# Side-chain swaps in a minibinder against ribosomal protein bS6

The binder covers one face of the β-sheet of small ribosomal subunit protein bS6 from Thermotoga maritima, together with a neighbouring loop and a stretch of helix. This surface mixes nonpolar and aromatic side chains with charged ones. All structures and outcomes here are computational predictions, and real binding may differ.

Target sequence: MAYVKERIYESMFIIAPNVPEEERENLVERVKKIIEERVKGKIDKVERMGMRKFAYEIKKFNEGDYTVIYFRCDGQNLQELENFYRVTPEIIRWQTFRRFDLEKKERKAQREKAAAEATESSEGGSED

Starting binder sequence: DVELSLDQLYAMLKFYRYGLLKFDGPADEFEKALETNDAEAVNRFVNENMPEAIKQYLELVAQ

Modelled complex:
């Protein structure tokens, strides 16, 4: 059985402000399903940032409805999410970042925990 | 001059990519500088070339 390397991603997308709120909610749910079902990802957090004014014009809009989704996956089907964004005109901007920093932090914490357990076992367990 | 951690510098790039921050300098060169992971060099670059971007970033994170 091959190792499954878990990666941590942060995906941001912006829905155009002229899309009704009910449809924006539906679109967020569709993105979540793409991540879960096609990317085979496990969602950690969905951050609805709400309507935000841009620092500069994006596709002739000055604001948009921001969502950021944090999720874990092996990365193999990540293109499914990117393709969905690319073909969905209501989503006017998107970016997905791999959070190497969070992956490294978790590995460091696991190594420190294992080292502490090894030390504790060595110091506390000599009873033969 | 203001000195930011590498984490803060990556957050600055993130807010620019999100469209919430507007750089007053060369964004492509900033992105390349970040790839070096040399906080001193990146801080020098940003303070010399993008001082208003630093101000905007600090205001955004204070909200």
């Amino acid at each position: 059985m091959a190792y499954v390397k878990e990666r941590i991603y942060e995906s941001m997308f912006i829905i155009a402000p002229n899309v009704p709120e009910e449809e924006r909610e539906n679109l967020v749910e569709r993105v979540k399903k793409i991540i879960e079902e096609r990317v085979k990802g496990k969602i950690d957090k969905v951050e609805r940032m709400g309507m935000r004014k841009f620092a500069y014009e994006i596709k002739k809009f000055n604001e948009g409805d921001y969502t950021v989704i944090y999720f874990r996956c092996d990365g193999q089907n990540l293109q499914e999410l990117e393709n969905f964004y690319r073909v969905t005109p209501e989503i006017i901007r998107w970016q997905t970042f791999r959070r190497f920093d969070l992956e490294k932090k978790e590995r460091k914490a696991q190594r420190e925990k294992a080292a502490a357990e090894a030390t504790e076992s060595s110091e506390g367990g000599s009873e033969d | 001059d203001v000195e930011l951690s590498l984490d803060q510098l990556y957050a600055m790039l993130k807010f620019y990519r999100y469209g919430l921050l507007k750089f007053d300098g060369p964004a492509d060169e900033f992105e390349k500088a970040l790839e070096t992971n040399d906080a001193e060099a990146v801080n020098r670059f940003v303070n010399e070339n993008m001082p208003e971007a630093i101000k905007q970033y600090l205001e955004l994170v204070a909200q």

The starting minibinder has 63 residues and cannot be placed on the target with confidence. Each variant is made from the current lead, the best design up to that point, and is ranked against it.

## The first helix and the sheet

The first variant carries R17F in the binder's first helix, where Arg17 has no assignable contacts because the starting pose is uncertain. Predicted binding is essentially unchanged. An aromatic ring here leaves the placement unresolved, and the starting design remains the current lead.

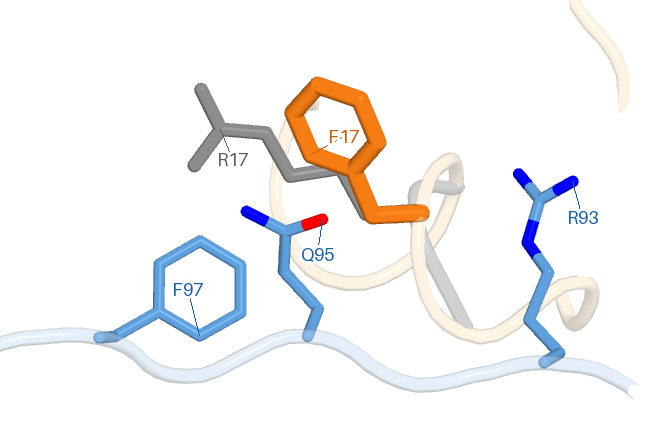
R17F near target Arg93, Gln95 and Phe97, with the old side chain in gray, the new one in orange and target residues in blue. Only one of the repeated predictions is pictured each time, with dashes for its possible hydrogen bonds; the text follows the consensus of the predictions, so the two can differ.

R17E reverses the charge of the same arginine. Predicted affinity probably decreases, and the swap is not kept. Neither design has a reliable pose, so contacts cannot explain the difference.

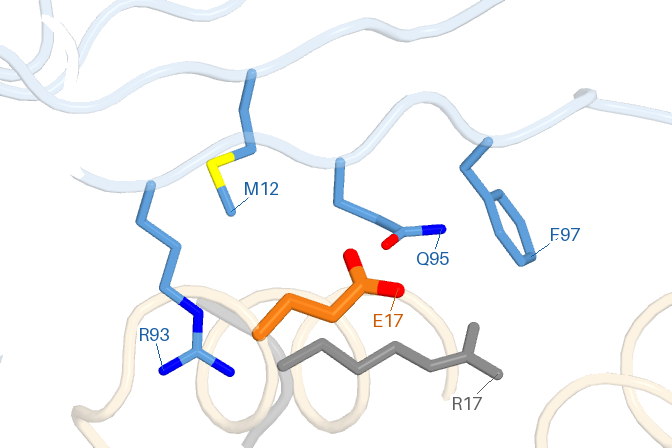
R17E near target Met12, Arg93, Gln95 and Phe97.

The next variant pairs K14L with Y18G, replacing a lysine and a tyrosine in the first helix, both without defined partners. Predicted binding is greatly improved, and both swaps are carried forward. The binder now has a definite pose. Its Leu14 rests against Glu10, Met12, Val68 and Phe97 of the target sheet, and the backbone of its Gly18 hydrogen-bonds to target Tyr66. Leucine plausibly suits this largely nonpolar patch, while removing the tyrosine ring may let the helix approach the sheet. Because the swaps come together, neither can be credited alone.

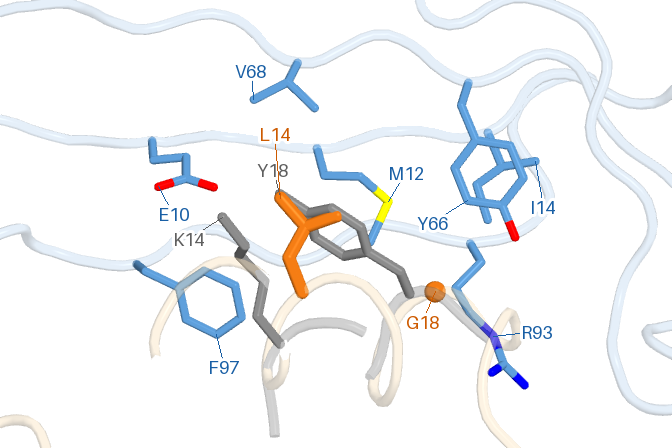
K14L and Y18G among target Glu10, Met12, Ile14, Tyr66, Val68, Arg93 and Phe97.

## The edges of the site

D7E lengthens an acidic side chain early in the first helix. Binder Asp7 forms a salt bridge with target Arg99 but also lies near the like charge of target Asp101. Predicted affinity increases, and this variant becomes the current lead. Glu7 only grazes those two residues, which suggests that easing the repulsion is worth more than the salt bridge.

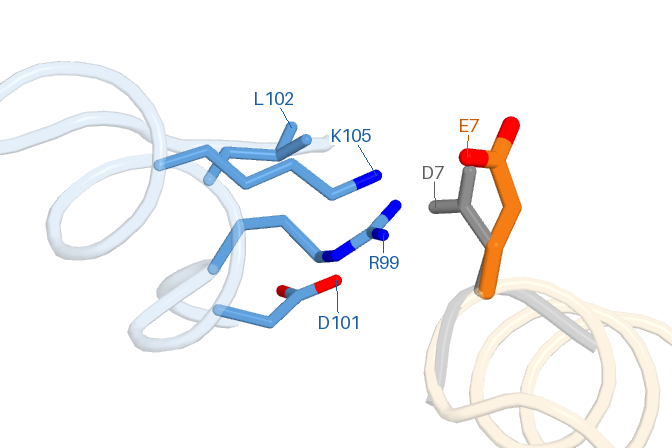
D7E beside target Arg99, Asp101, Leu102 and Lys105.

In the loop after the first helix, L21I replaces a leucine that lightly brushes target Ala55 and Tyr56. Predicted binding is sharply reduced, so Leu21 stays. Ile21 keeps only a faint contact with Ala55. Elsewhere, binder Leu13 and Leu14 lose their packing against target Phe97, binder Phe15 settles against target Met49, and binder Glu7 pairs with target Arg99 while nearing Asp101. Isoleucine branches next to the backbone and may reshape the loop enough to shift the helix on the sheet.

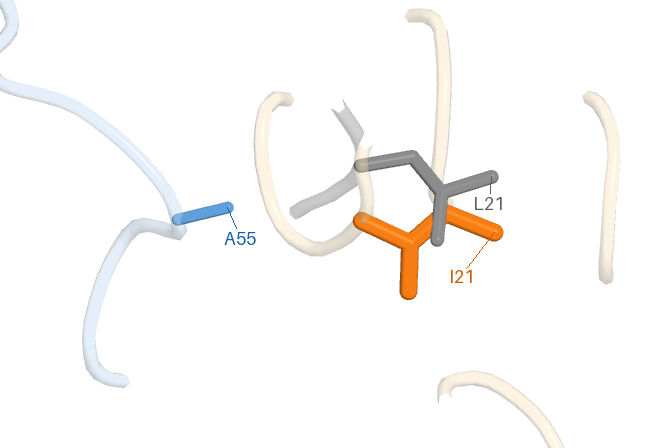
L21I next to target Ala55.

## The centre of the sheet and its acidic flank

L14D puts a carboxylate where binder Leu14 meets target Glu10, Met12, Val68 and Phe97. Predicted affinity decreases steeply, and the swap is dropped. The binder takes a different pose, in which Asp14 touches target Met12, forms a salt bridge with Arg93, and hydrogen-bonds to Gln95 and, through its backbone, Tyr66. A short acidic group probably fits poorly on a nonpolar patch beside target Glu10, and the new polar contacts do not appear to compensate.

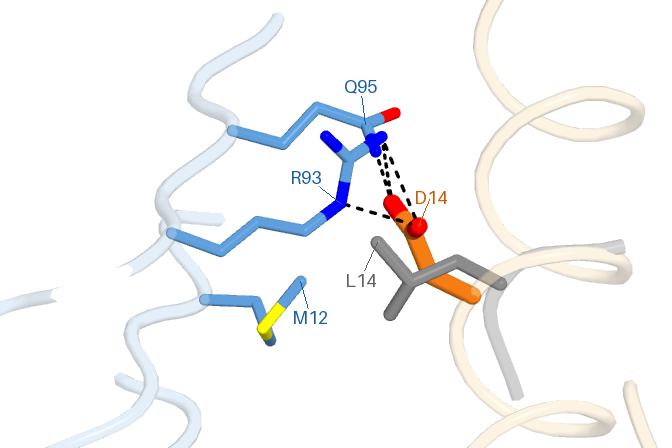
L14D with target Met12, Arg93 and Gln95, the old binder superimposed on the new pose.

L14I exchanges the same leucine, on the same patch, for its isomer. Predicted binding is strongly reduced, and leucine is retained. Binder Ile14 still touches target Glu10, Met12 and Phe97 but misses Val68. Binder Lys22 also leaves target Tyr56, while binder Phe15 gains contact with target Met49. Hydrophobicity alone seems insufficient: the side chain may need the shape to reach Val68.

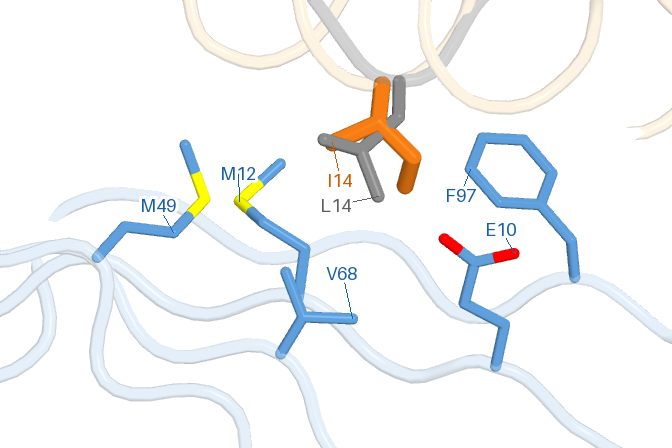
L14I among target Glu10, Met12, Met49, Val68 and Phe97.

A11R adds a long, basic side chain to the first helix, where Ala11 has no consistent contact with the target. Predicted binding is improved, and the swap joins the current lead. Arg11 forms a salt bridge with target Glu47 and a hydrogen bond to target Tyr70. The gain likely comes from reaching polar partners on the sheet that are too distant for alanine.

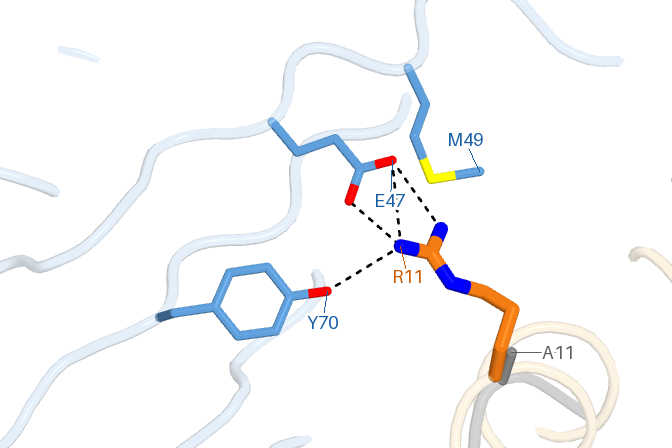
A11R with target Glu47, Met49 and Tyr70.

## The turn at the end of the first helix

G19M alters the binder loop at Gly19, whose main chain hydrogen-bonds to that of target Ala55. The result is a large decrease in predicted affinity, and the glycine stays. With Met19, the binder has no dependable placement. Glycine allows close approaches and backbone angles that other residues disfavor, and either property could be needed here.

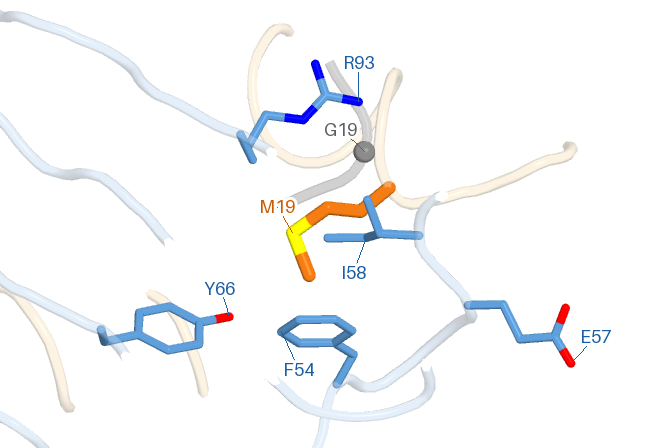
G19M near target Phe54, Glu57, Ile58, Tyr66 and Arg93, with the old binder overlaid on the new pose.

G18E changes the preceding glycine, whose backbone hydrogen-bonds to target Tyr66. Predicted binding is much reduced, and Gly18 is kept. The pose becomes uncertain, as it is in the designs with Tyr18. There may be little room for a large side chain here, although the added charge could also contribute.

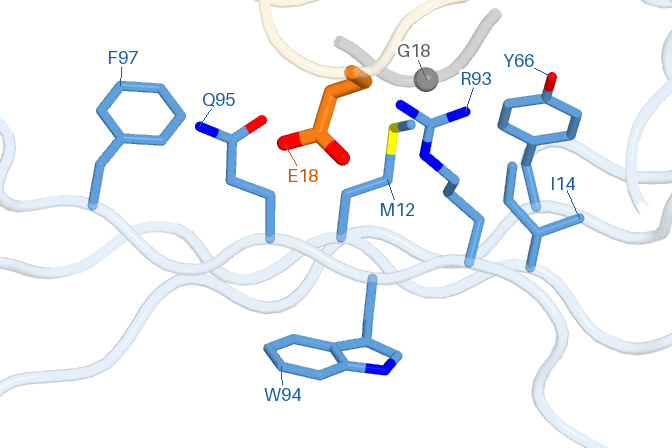
G18E near target Met12, Ile14, Tyr66, Arg93, Gln95 and Phe97.

## Along the sheet and out to the target helix

L14R places a positive charge where binder Leu14 contacts target Glu10, Met12, Val68 and Phe97. Predicted binding is about the same, and the current lead stands. Arg14 lies against Glu10, Met12 and Val68, adding a salt bridge to Glu10 and a hydrogen bond to target Tyr70, but it no longer meets Phe97. Binder Arg11 loses its salt bridge with target Glu47, and binder Asn37 its packing against target Asp101. Arginine's aliphatic stem probably stands in for leucine, with the gains and losses roughly cancelling.

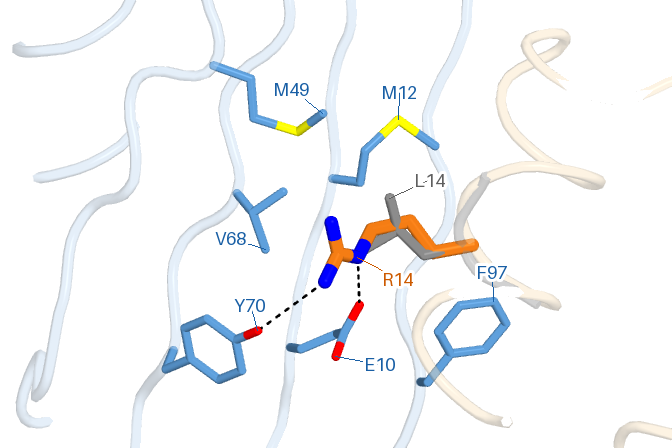
L14R among target Glu10, Met12, Met49, Val68, Tyr70 and Phe97.

Another variant combines L14M, at that same sheet patch, with N37Y in a binder loop. Asn37 hydrogen-bonds to the backbone of target Phe100 and Asp101 and nestles against both residues and Lys104. Predicted affinity holds roughly level, and neither swap is adopted. Binder Met14 touches target Met12 and Val68, while Tyr37 keeps the asparagine's packing without its hydrogen bonds.

Nearby contacts also rearrange. Target Phe97 trades binder Leu13 and Glu31 for binder Tyr10, and target Phe100 loses binder Glu35. Binder Glu7 bridges to target Arg99, close to Asp101. Both swaps may be tolerated, or one may offset the other.

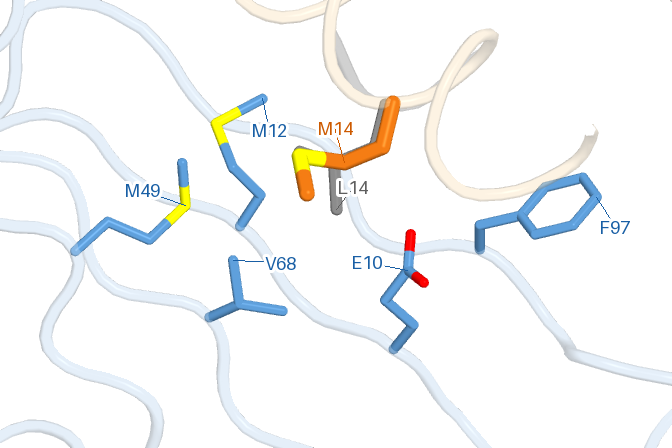
L14M with target Glu10, Met12, Met49, Val68 and Phe97.

F15W enlarges a ring in the first helix, where Phe15 only skims target Met49. Predicted binding is effectively unchanged, so phenylalanine remains. Trp15 makes the same marginal contact, while binder Leu14 loses target Glu10 and binder Arg17 loses target Phe97. The larger ring seems to find no useful extra surface.

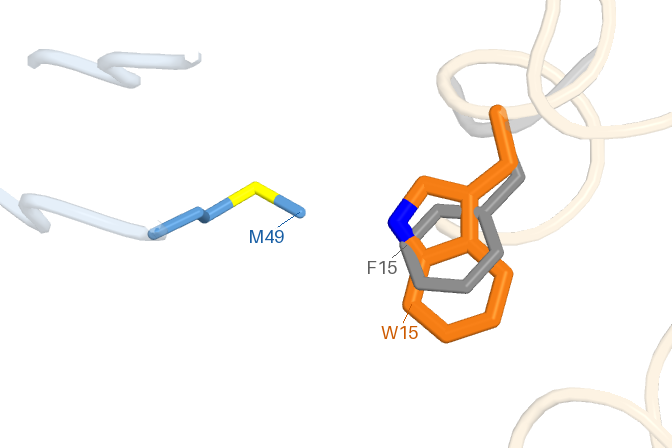
F15W beside target Met49.

R17S shortens binder Arg17, which in the current lead lies along target Gln95 and Phe97 and makes a backbone hydrogen bond to target Arg93. Predicted affinity decreases markedly, and the swap is set aside. The binder can no longer be positioned reliably, probably because serine is too short to supply that packing. The milder outcomes of R17F and R17E arise in a design with no settled interface to lose.

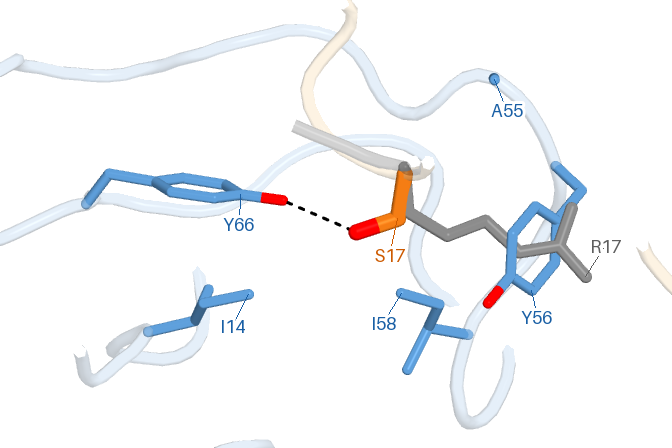
R17S near target Ile14, Ala55, Tyr56, Ile58 and Tyr66, with the old binder aligned to the new pose.

## The whole interface

The best design carries D7E, A11R, K14L and Y18G. Its predicted binding is greatly improved over the start, and its interface is modelled with confidence.

Final binder sequence: DVELSLEQLYRMLLFYRGGLLKFDGPADEFEKALETNDAEAVNRFVNENMPEAIKQYLELVAQ

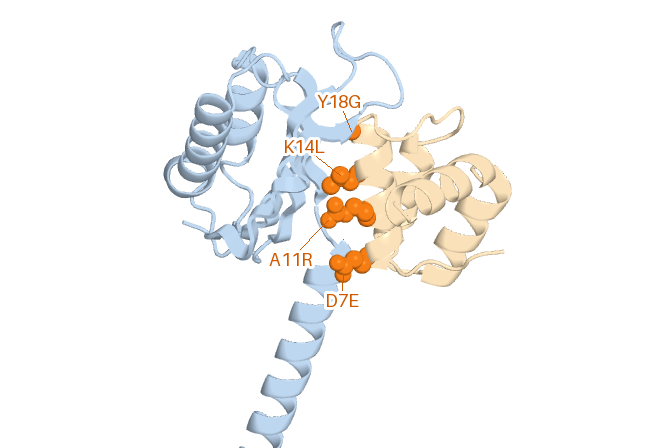
The final complex, with the target in pale blue, the binder in pale orange and side chains that differ from the start as orange spheres.

The predictions favor a binder helix lying close against the target sheet. Binder position 14 suits a side chain that reaches target Met12 and Val68. Leucine serves, arginine is comparable, and so is methionine when paired with N37Y. Arginine is favored at binder position 11, to reach target Glu47 and Tyr70, and at position 17, to cover target Gln95 and Phe97. Glycines at binder positions 18 and 19 allow backbone hydrogen bonds to target Tyr66 and Ala55. At binder position 7, glutamate is preferred to aspartate.

Around this core, binder Leu13 and Glu31 contact target Phe97, and binder Leu20 and Lys22 meet target Tyr66 and Tyr56, respectively. Binder Leu6, Tyr10, Glu35 and Asn37 cover the target helix and the adjoining Arg99. None of these positions is varied alone, so their preferences remain open.

The predictions disfavor aspartate or isoleucine at binder position 14, serine at 17, large side chains at 18 or 19, and isoleucine at 21. Added polar contacts appear to help only when the packing and close backbone fit are preserved.